# Fitting a minibinder to a Flavobacteriaceae response regulator

A lone phenylalanine, in a loop between a proline and a threonine, marked the binding site on this target, a response regulator from Flavobacteriaceae (possibly one domain of it). Beside it lay a helical surface of leucines, isoleucines and basic side chains.

Target sequence: MTDKILVIDDDPIIRKLTQRLLKIAEFSDESQVFTNGFDALVYLKQEHHSDVRFVIFLDINMPKMNGWEFLEQLEKENFDYNMSIFLITSSVDQNDHFRAKVNTAVRDIITKPFTLKKLKSLKSII

Starting 83-residue binder: SSFLEKLAKVLLIYLMDVYGLSAEDAKDTAKEVLKIILKQFVKKMKGLDEDDKKKINKYIDEIIDNIDLTGFVYEQEEKRKKQ

The predicted pose of the binder on its target:
């Protein structure tokens, strides 16, 4: 089983911070970064394999294709991939948290800042 | 100390307090974040072609890489041991 780690966020600071956190927590030395959901979908299709698990850190608030639209596209294309998706948000909006709870592809929704402690806690549930 | 050095120290503390990084990890991360911040300003500047932006970005890398935070990291590590 090979883990492929994706970080999907249009903010270059957050992408860098997330990659650093992933490395520091010994989650991954290498992660793939995407500035939008469309490029990430192309990558998923190309890299999908029966022994691959995708672990996706997905920002909700992105231009062009936001995190919710990315999730809708995954559902429409009926992707049968081994995926763990963590939504990352700057908002404590209860509607976003409710939407995450009812989405079967979403493992958790995390309010920024995405701390080292939180990331380490996620390793046990992947 | 320079203004950029002060910003790097502020970012280092922020990364320790908010993201939970050690002082050593926060040092490298603060420098990387500061480079990104400055390069975003360069990207938005009007009247510069791509060659000019590349030269300025290289200069930003050199300035930030030369900031010495070793003593500050040691101070932060010592403070956290006493807490």
């Amino acid at each position: 089983m090979t883990d492929k780690i994706l970080v999907i966020d249009d903010d270059p600071i957050i992408r860098k911070l997330t990659q650093r956190l992933l490395k520091i927590a010994e989650f991954s030395d290498e992660s793939q970064v995407f500035t939008n959901g469309f490029d990430a979908l192309v990558y998923l299709k190309q890299e999908h394999h029966s022994d691959v698990r995708f672990v996706i850190f997905l920002d909700i608030n992105m231009p062009k294709m936001n995190g919710w639209e990315f999730l809708e596209q995954l559902e429409k294309e009926n992707f049968d991939y081994n995926m763990s998706i963590f939504l990352i948000t700057s908002s404590v909006d209860q509607n976003d948290h409710f939407r995450a709870k009812v989405n079967t592809a979403v493992r958790d929704i995390i309010t920024k800042p995405f701390t080292l402690k939180k990331l380490k806690s996620l390793k046990s549930i992947i | 100390s320079s203004f950029l050095e002060k910003l790097a120290k502020v970012l280092l503390i922020y990364l320790m307090d908010v993201y939970g990084l050690s002082a050593e990890d926060a040092k490298d991360t603060a420098k990387e974040v500061l480079k990104i911040i400055l390069k975003q300003f360069v990207k938005k500047m009007k009247g510069l072609d791509e060659d000019d932006k590349k030269k300025i970005n290289k200069y930003i890398d050199e300035i930030i890489d030369n900031i010495d935070l070793t003593g500050f990291v040691y101070e932060q590590e010592e403070k956290r041991k006493k807490q």

All structures were predicted, and the effect of each sequence change was judged from the modelled interface, without any measurement. Each variant was made from the parent sequence, the best design up to that point, and compared with it. Replacements always refer to the binder.

## Variant 1

V18→L, D25→T and E32→A changed residues resting on target P113, I24 and K16, respectively. The modelled interface deteriorated sharply, and no reliable binding pose emerged. Removing two acids near target K16 and R20 may have weakened charge complementarity.

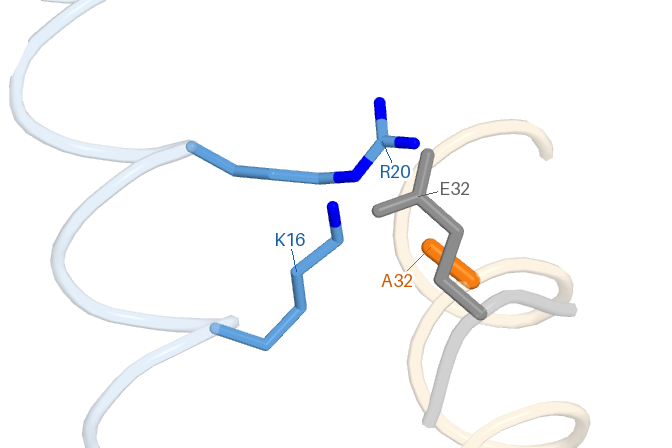
E32→A beside target K16 and R20, with the old side chain gray, the new one orange and target residues blue. These views use one predicted model apiece and draw its polar contacts as dashes; only those that persist from model to model count as bonds in the text.

## Variant 2

L15→I and D28→N altered residues that only grazed target L17 and R20, while L21→N replaced a loop leucine lying against target I24. The set was predicted to impair binding severely, leaving the binder's placement uncertain. An amide was plausibly a poor partner for the nonpolar isoleucine.

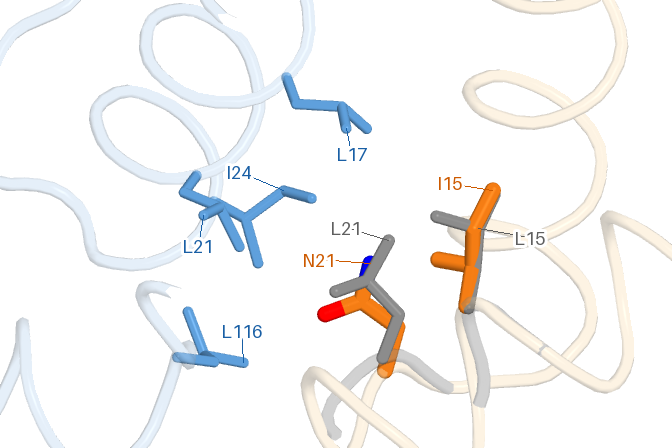
L21→N and L15→I overlaid on the parent pose, near target L17, L21, I24 and L116.

## Variant 3

G20→I enlarged a loop residue that brushed target L116. It came with D25→V, against target I24, and D28→E, at the edge of target R20. Affinity was expected to fall steeply, and the model found no convincing complex. Glycine allows backbone angles that isoleucine resists, so the loop may have been strained.

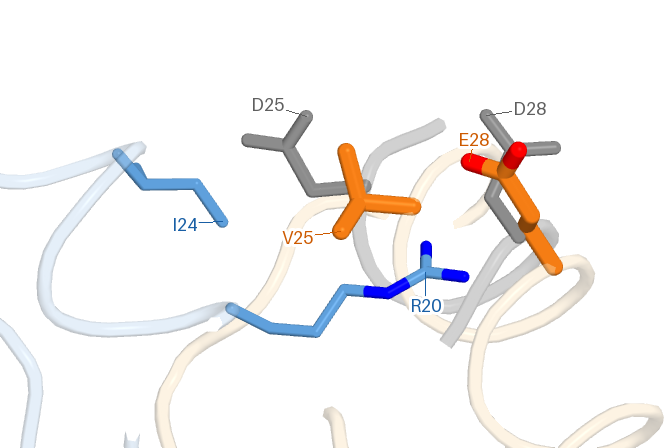
D25→V and D28→E with target R20 and I24.

## Variant 4

L21→D, V33→T and I36→V changed side chains covering target I24, I13/L17 and P12/I13/K16, respectively. The combination was predicted to be very harmful. No dependable pose remained, perhaps because two hydrophobic contacts had been given polar groups.

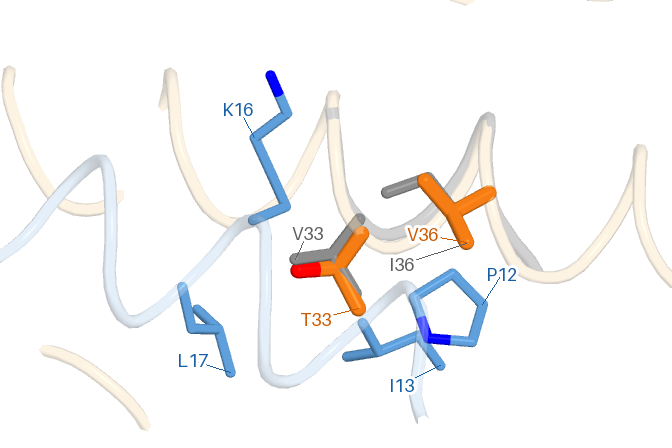
I36→V and V33→T overlaid on the parent pose, with target P12, I13, K16 and L17.

## Variant 5

L15→I and G20→P altered light contacts with target L17 and L116, and L21→M changed the binder's contact with target I24. The modelled interface deteriorated badly and had no well-defined arrangement. Proline's constrained backbone may have distorted the loop between the binder's first two helices.

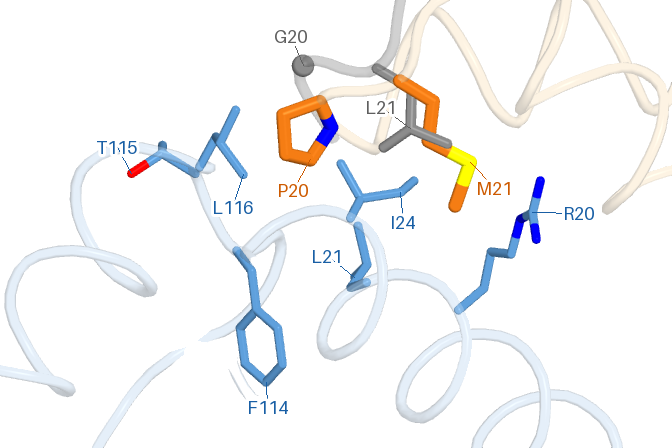
L21→M and G20→P among target R20, L21, I24 and loop residues F114 to L116.

## Variant 6

Y19→N removed a ring nestled among target L17, L21, P113 and F114, at a position whose backbone hydrogen-bonded to that of target L116. I36→D and I37→L changed residues over target P12/I13/K16 and I13. Together they were predicted to impair binding greatly.

N19 kept the backbone bond and added a hydrogen bond to the target F114 backbone, but packed only on target L21. D36 retained only target K16, and L37 still met target I13. The new bond apparently could not offset the lost nonpolar packing.

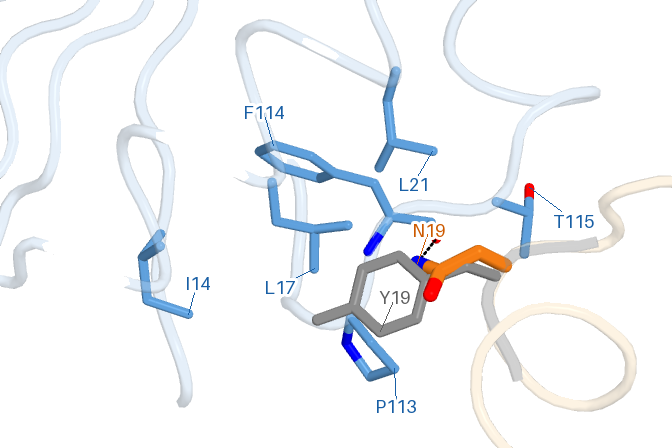
Y19→N with target I14, L17, L21, P113, F114 and T115.

## Variant 7

E32→D, V33→I and I36→V reshaped the second helix where it touched target K16, I13/L17 and P12/I13/K16, respectively. The modelled interface improved, and this variant became the parent sequence.

D32 stayed against target K16 and formed a salt bridge with target R20, which lost its hydrogen bond to binder T29. I33 packed on target L17 alone, V36 preserved its predecessor's contacts, and binder L21 reached target L21. The shorter acid may have suited the arginine better, although no replacement was tested separately.

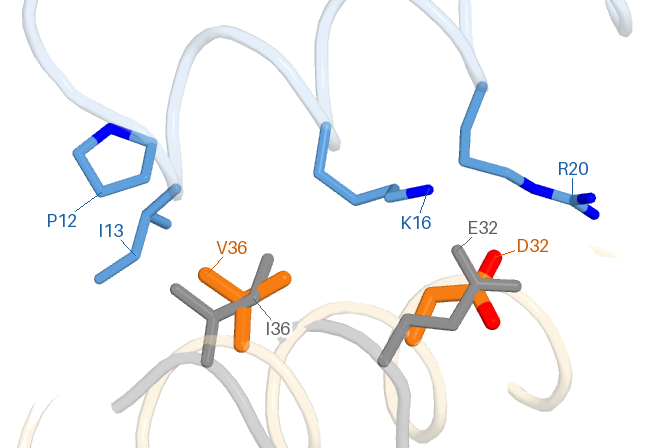
I36→V and E32→D facing target P12, I13, K16 and R20.

## Variant 8

Y19→E put an acid in place of the ring by target P113 and F114. L15→A and D28→N changed marginal contacts with target L17 and R20. A large loss of affinity was expected, with no trustworthy pose. Burying a carboxylate in that hydrophobic pocket would probably have been costly.

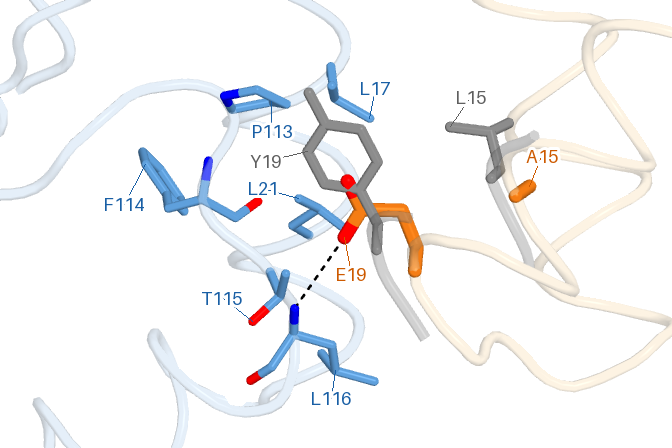
Y19→E and L15→A near target L17, L21 and P113 to L116.

## Variant 9

Y19→D, D25→E and D28→S altered the pocket tyrosine, the aspartate on target I24 and the one skirting target R20. These were predicted to be highly harmful, and the binder's position became uncertain. Aspartate likely offered too little nonpolar surface to stand in for the ring.

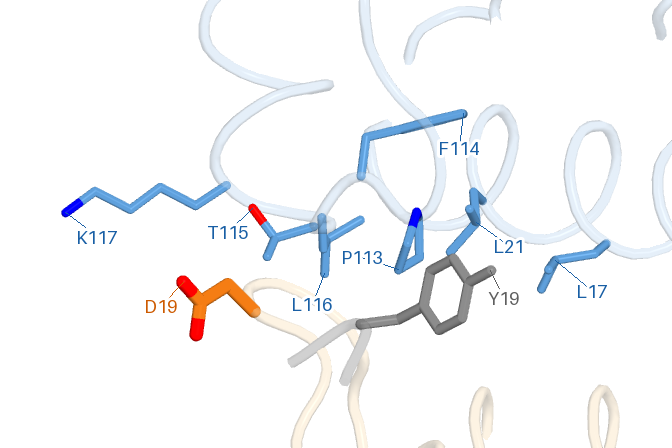
Y19→D overlaid on the parent pose, with target L17, L21 and P113 to K117.

## Variant 10

Y19→R was combined with D25→M and Q40→L, whose original residues lay on target I24 and P12. The modelled interface deteriorated drastically, giving no credible complex. Arginine had the length to enter the tyrosine's pocket, but its charge presumably suited it poorly.

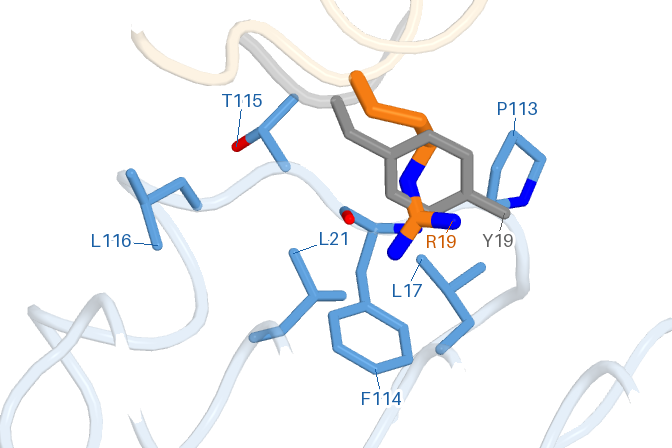
Y19→R overlaid on the parent pose, among target L17, L21 and P113 to L116.

## Variant 11

D32→I removed the acid that touched target K16 and paired with target R20. I37→A trimmed a contact with target I13, and V42→I changed a residue with no consistent target partner. The set was predicted to be harmless but no better, so the parent sequence was kept.

I32 still packed on target K16, while A37 hardly reached target I13. Target R20 now formed a salt bridge with binder D25 and a hydrogen bond with binder T29, which may have compensated for its lost partner.

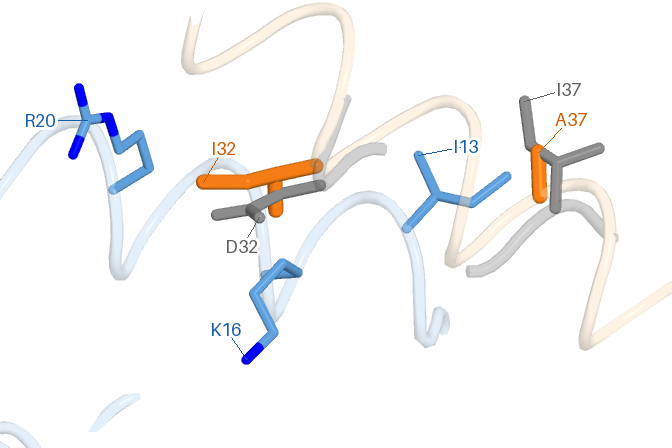
D32→I and I37→A with target I13, K16 and R20.

## Variant 12

Y19→H put a smaller ring in the pocket, alongside L15→I at the fringe of target L17 and D25→L on target I24. Predicted binding was strongly impaired.

H19 kept target L17, L21 and the L116 backbone bond, and hydrogen-bonded to the target F114 backbone, but no longer packed on target P113 or F114. I15 lost steady contact, L25 stayed on target I24, and binder I33 gained target I13 and K16. As in variant 6, a polar bond seemed a poor trade for packing against the loop.

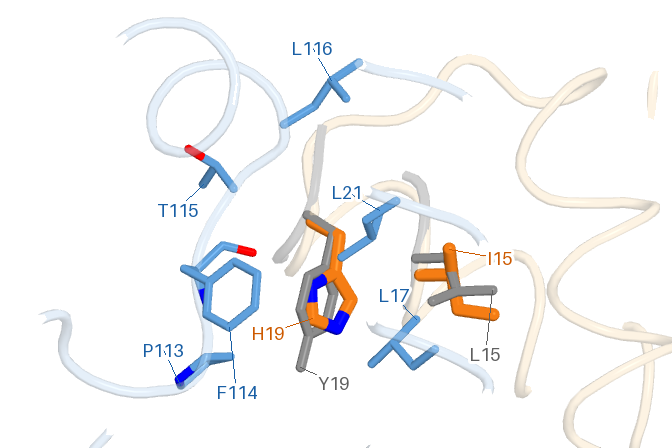
Y19→H and L15→I beside target L17, L21 and P113 to L116.

## Variant 13

L21→V shortened the binder's contact with target L21 and I24. D28→K and D32→Y replaced acids that respectively skimmed and paired with target R20. The variant was expected to reduce affinity substantially and yielded no reliable pose. Losing both acids while adding a lysine may have made the basic target helix repulsive.

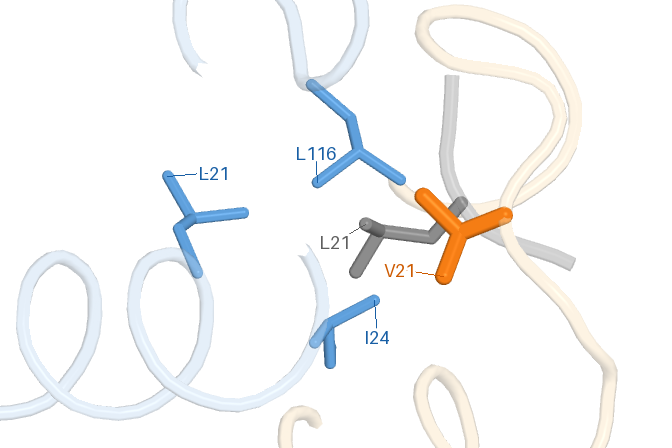
L21→V overlaid on the parent pose, near target L21, I24 and L116.

## Variant 14

Y19→R returned to the pocket, now with D25→Y and I37→V at the contacts with target I24 and I13. The modelled interface deteriorated severely and could not be placed with confidence. Like variant 10, this suggested a poor fit for arginine, although both also lost binder D25.

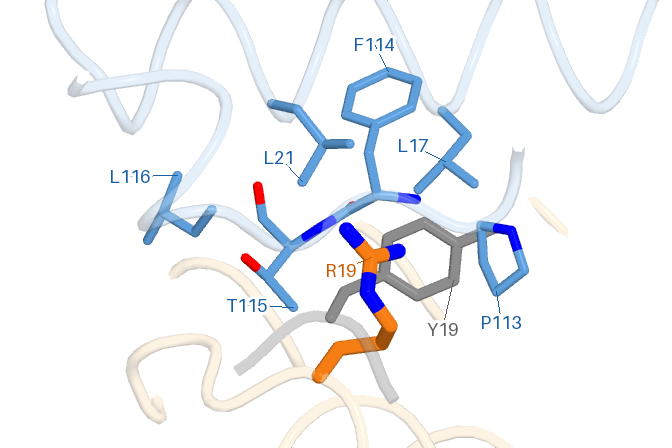
Y19→R overlaid on the parent pose, with target L17, L21 and P113 to L116.

## Variant 15

Y19→F removed the pocket tyrosine's hydroxyl, while D28→L and T29→S changed a faint and a firmer contact with target R20. Binding was predicted to suffer greatly, with no settled pose. The contacts did not explain this: the ring remained, and the parent showed no hydrogen bond from that hydroxyl to the target.

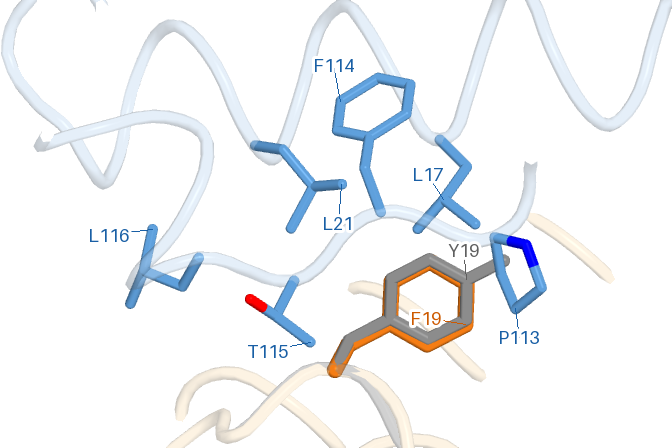
Y19→F among target L17, L21 and P113 to L116.

## Variant 16

L21→I changed the binder residue on target L21 and I24, D28→E lengthened the acid grazing target R20, and I37→L altered a contact with target I13. The modelled interface was essentially unchanged, and the parent sequence stayed.

I21 kept target I24 and exchanged target L21 for L116. E28 and L37 only brushed their partners. Conserving size and hydrophobicity, or charge, probably made these replacements tolerable.

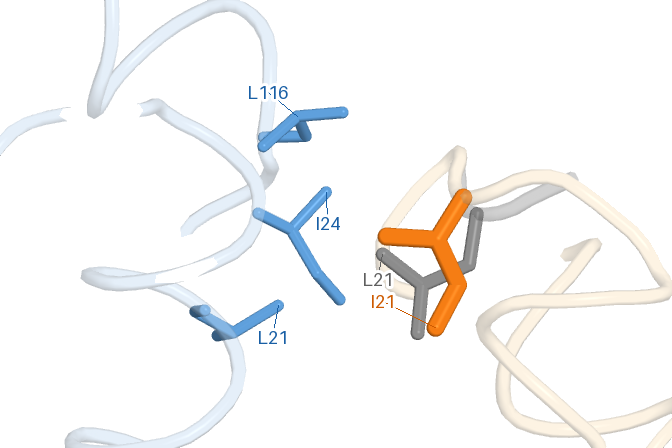
L21→I with target L21, I24 and L116.

## Variant 17

V18→I, D25→V and I33→F changed residues against target P113, I24 and L17. The trio was predicted to be very harmful, and no clear docking arrangement survived. The phenyl ring may have crowded the facing helices, though the loss of binder D25 was another candidate.

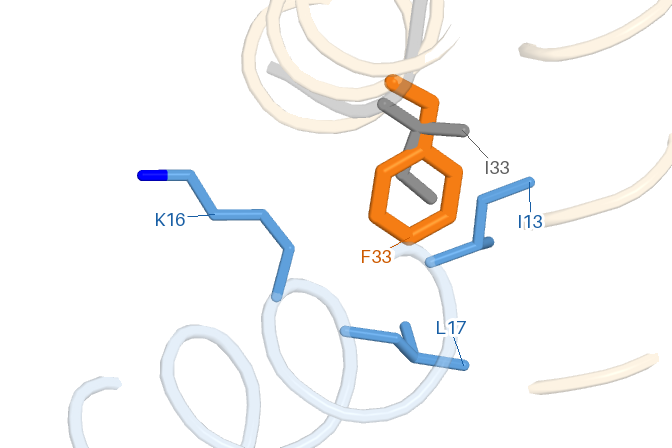
I33→F opposite target I13, K16 and L17.

## Variant 18

V18→S and Y19→V shrank the residues on target P113 and in the adjoining pocket, while V36→Y enlarged the one over target P12, I13 and K16. Expected affinity dropped sharply, without a dependable pose. The pocket was probably underfilled, and the new tyrosine may have been too bulky.

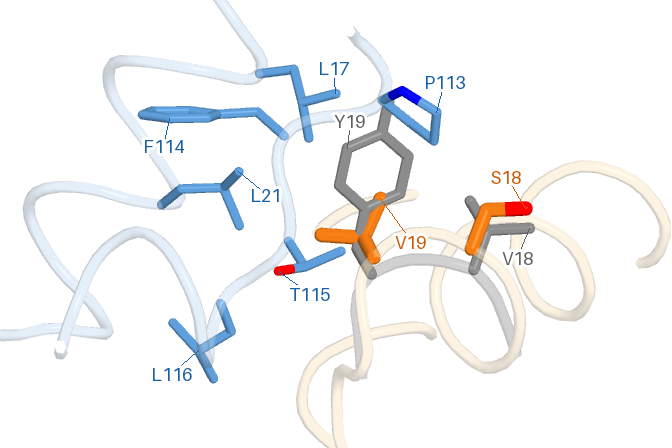
Y19→V and V18→S near target L17, L21 and P113 to L116.

## Variant 19

T29→V and Q40→E changed residues lying on target R20 and P12, and K81→R altered a fourth-helix position with no steady target contact. The set was predicted to improve binding and was carried forward.

V29 and E40 kept those partners, R81 still had no steady contact, and binder I33 extended onto target I13 and K16. Valine may have suited the arginine's aliphatic stem, and the added acid the basic surface, but their contributions were not separated.

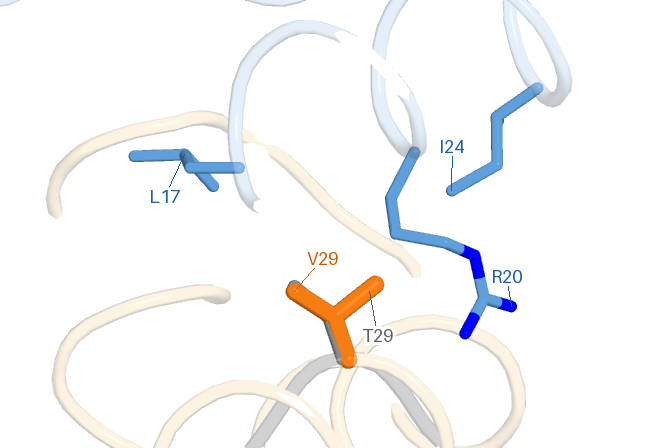
T29→V with target L17, R20 and I24.

## What the predictions favored

Variant 19 was the best design overall, with a confidently modelled interface far better than the starting one. It carried T29→V, E32→D, V33→I, I36→V, Q40→E and K81→R.

Final binder sequence: SSFLEKLAKVLLIYLMDVYGLSAEDAKDVAKDILKVILKEFVKKMKGLDEDDKKKINKYIDEIIDNIDLTGFVYEQEEKRRKQ

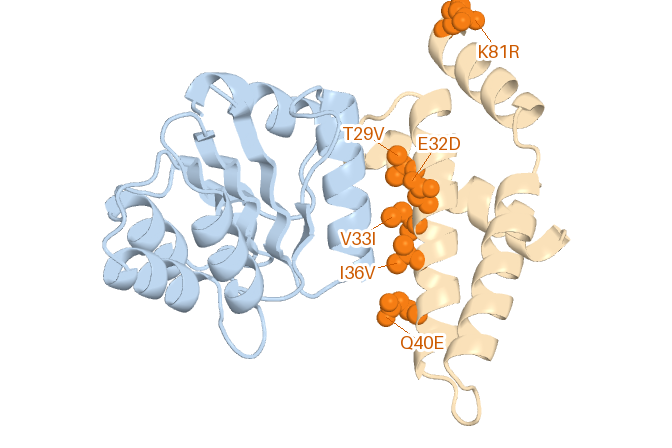
The final complex, with the target pale blue, the binder pale orange and side chains differing from the start as orange spheres.

At the target's loop, the predictions favored binder Y19 filling the pocket of target L17, L21, P113 and F114, with its backbone bonded to target L116. Beside it, they favored binder V18 on target P113, glycine at binder position 20, and leucine or isoleucine at 21 against target I24.

Along the target helix, they favored medium aliphatic side chains at binder positions 29, 33 and 36, covering target R20, L17, K16, I13 and P12, with acids at 25, 32 and 40. Target R20 could pair with either binder D32 or D25, and binder position 37 tolerated alanine or leucine.

Every variant that replaced binder L15, V18, Y19, G20 or D25 fared much worse in the predictions, though always alongside other replacements. With that caveat, the predictions favored leaving those residues alone and avoiding polar groups at binder positions 21, 33 and 36, aromatic bulk at 32, 33 and 36, and added positive charge facing target K16 and R20.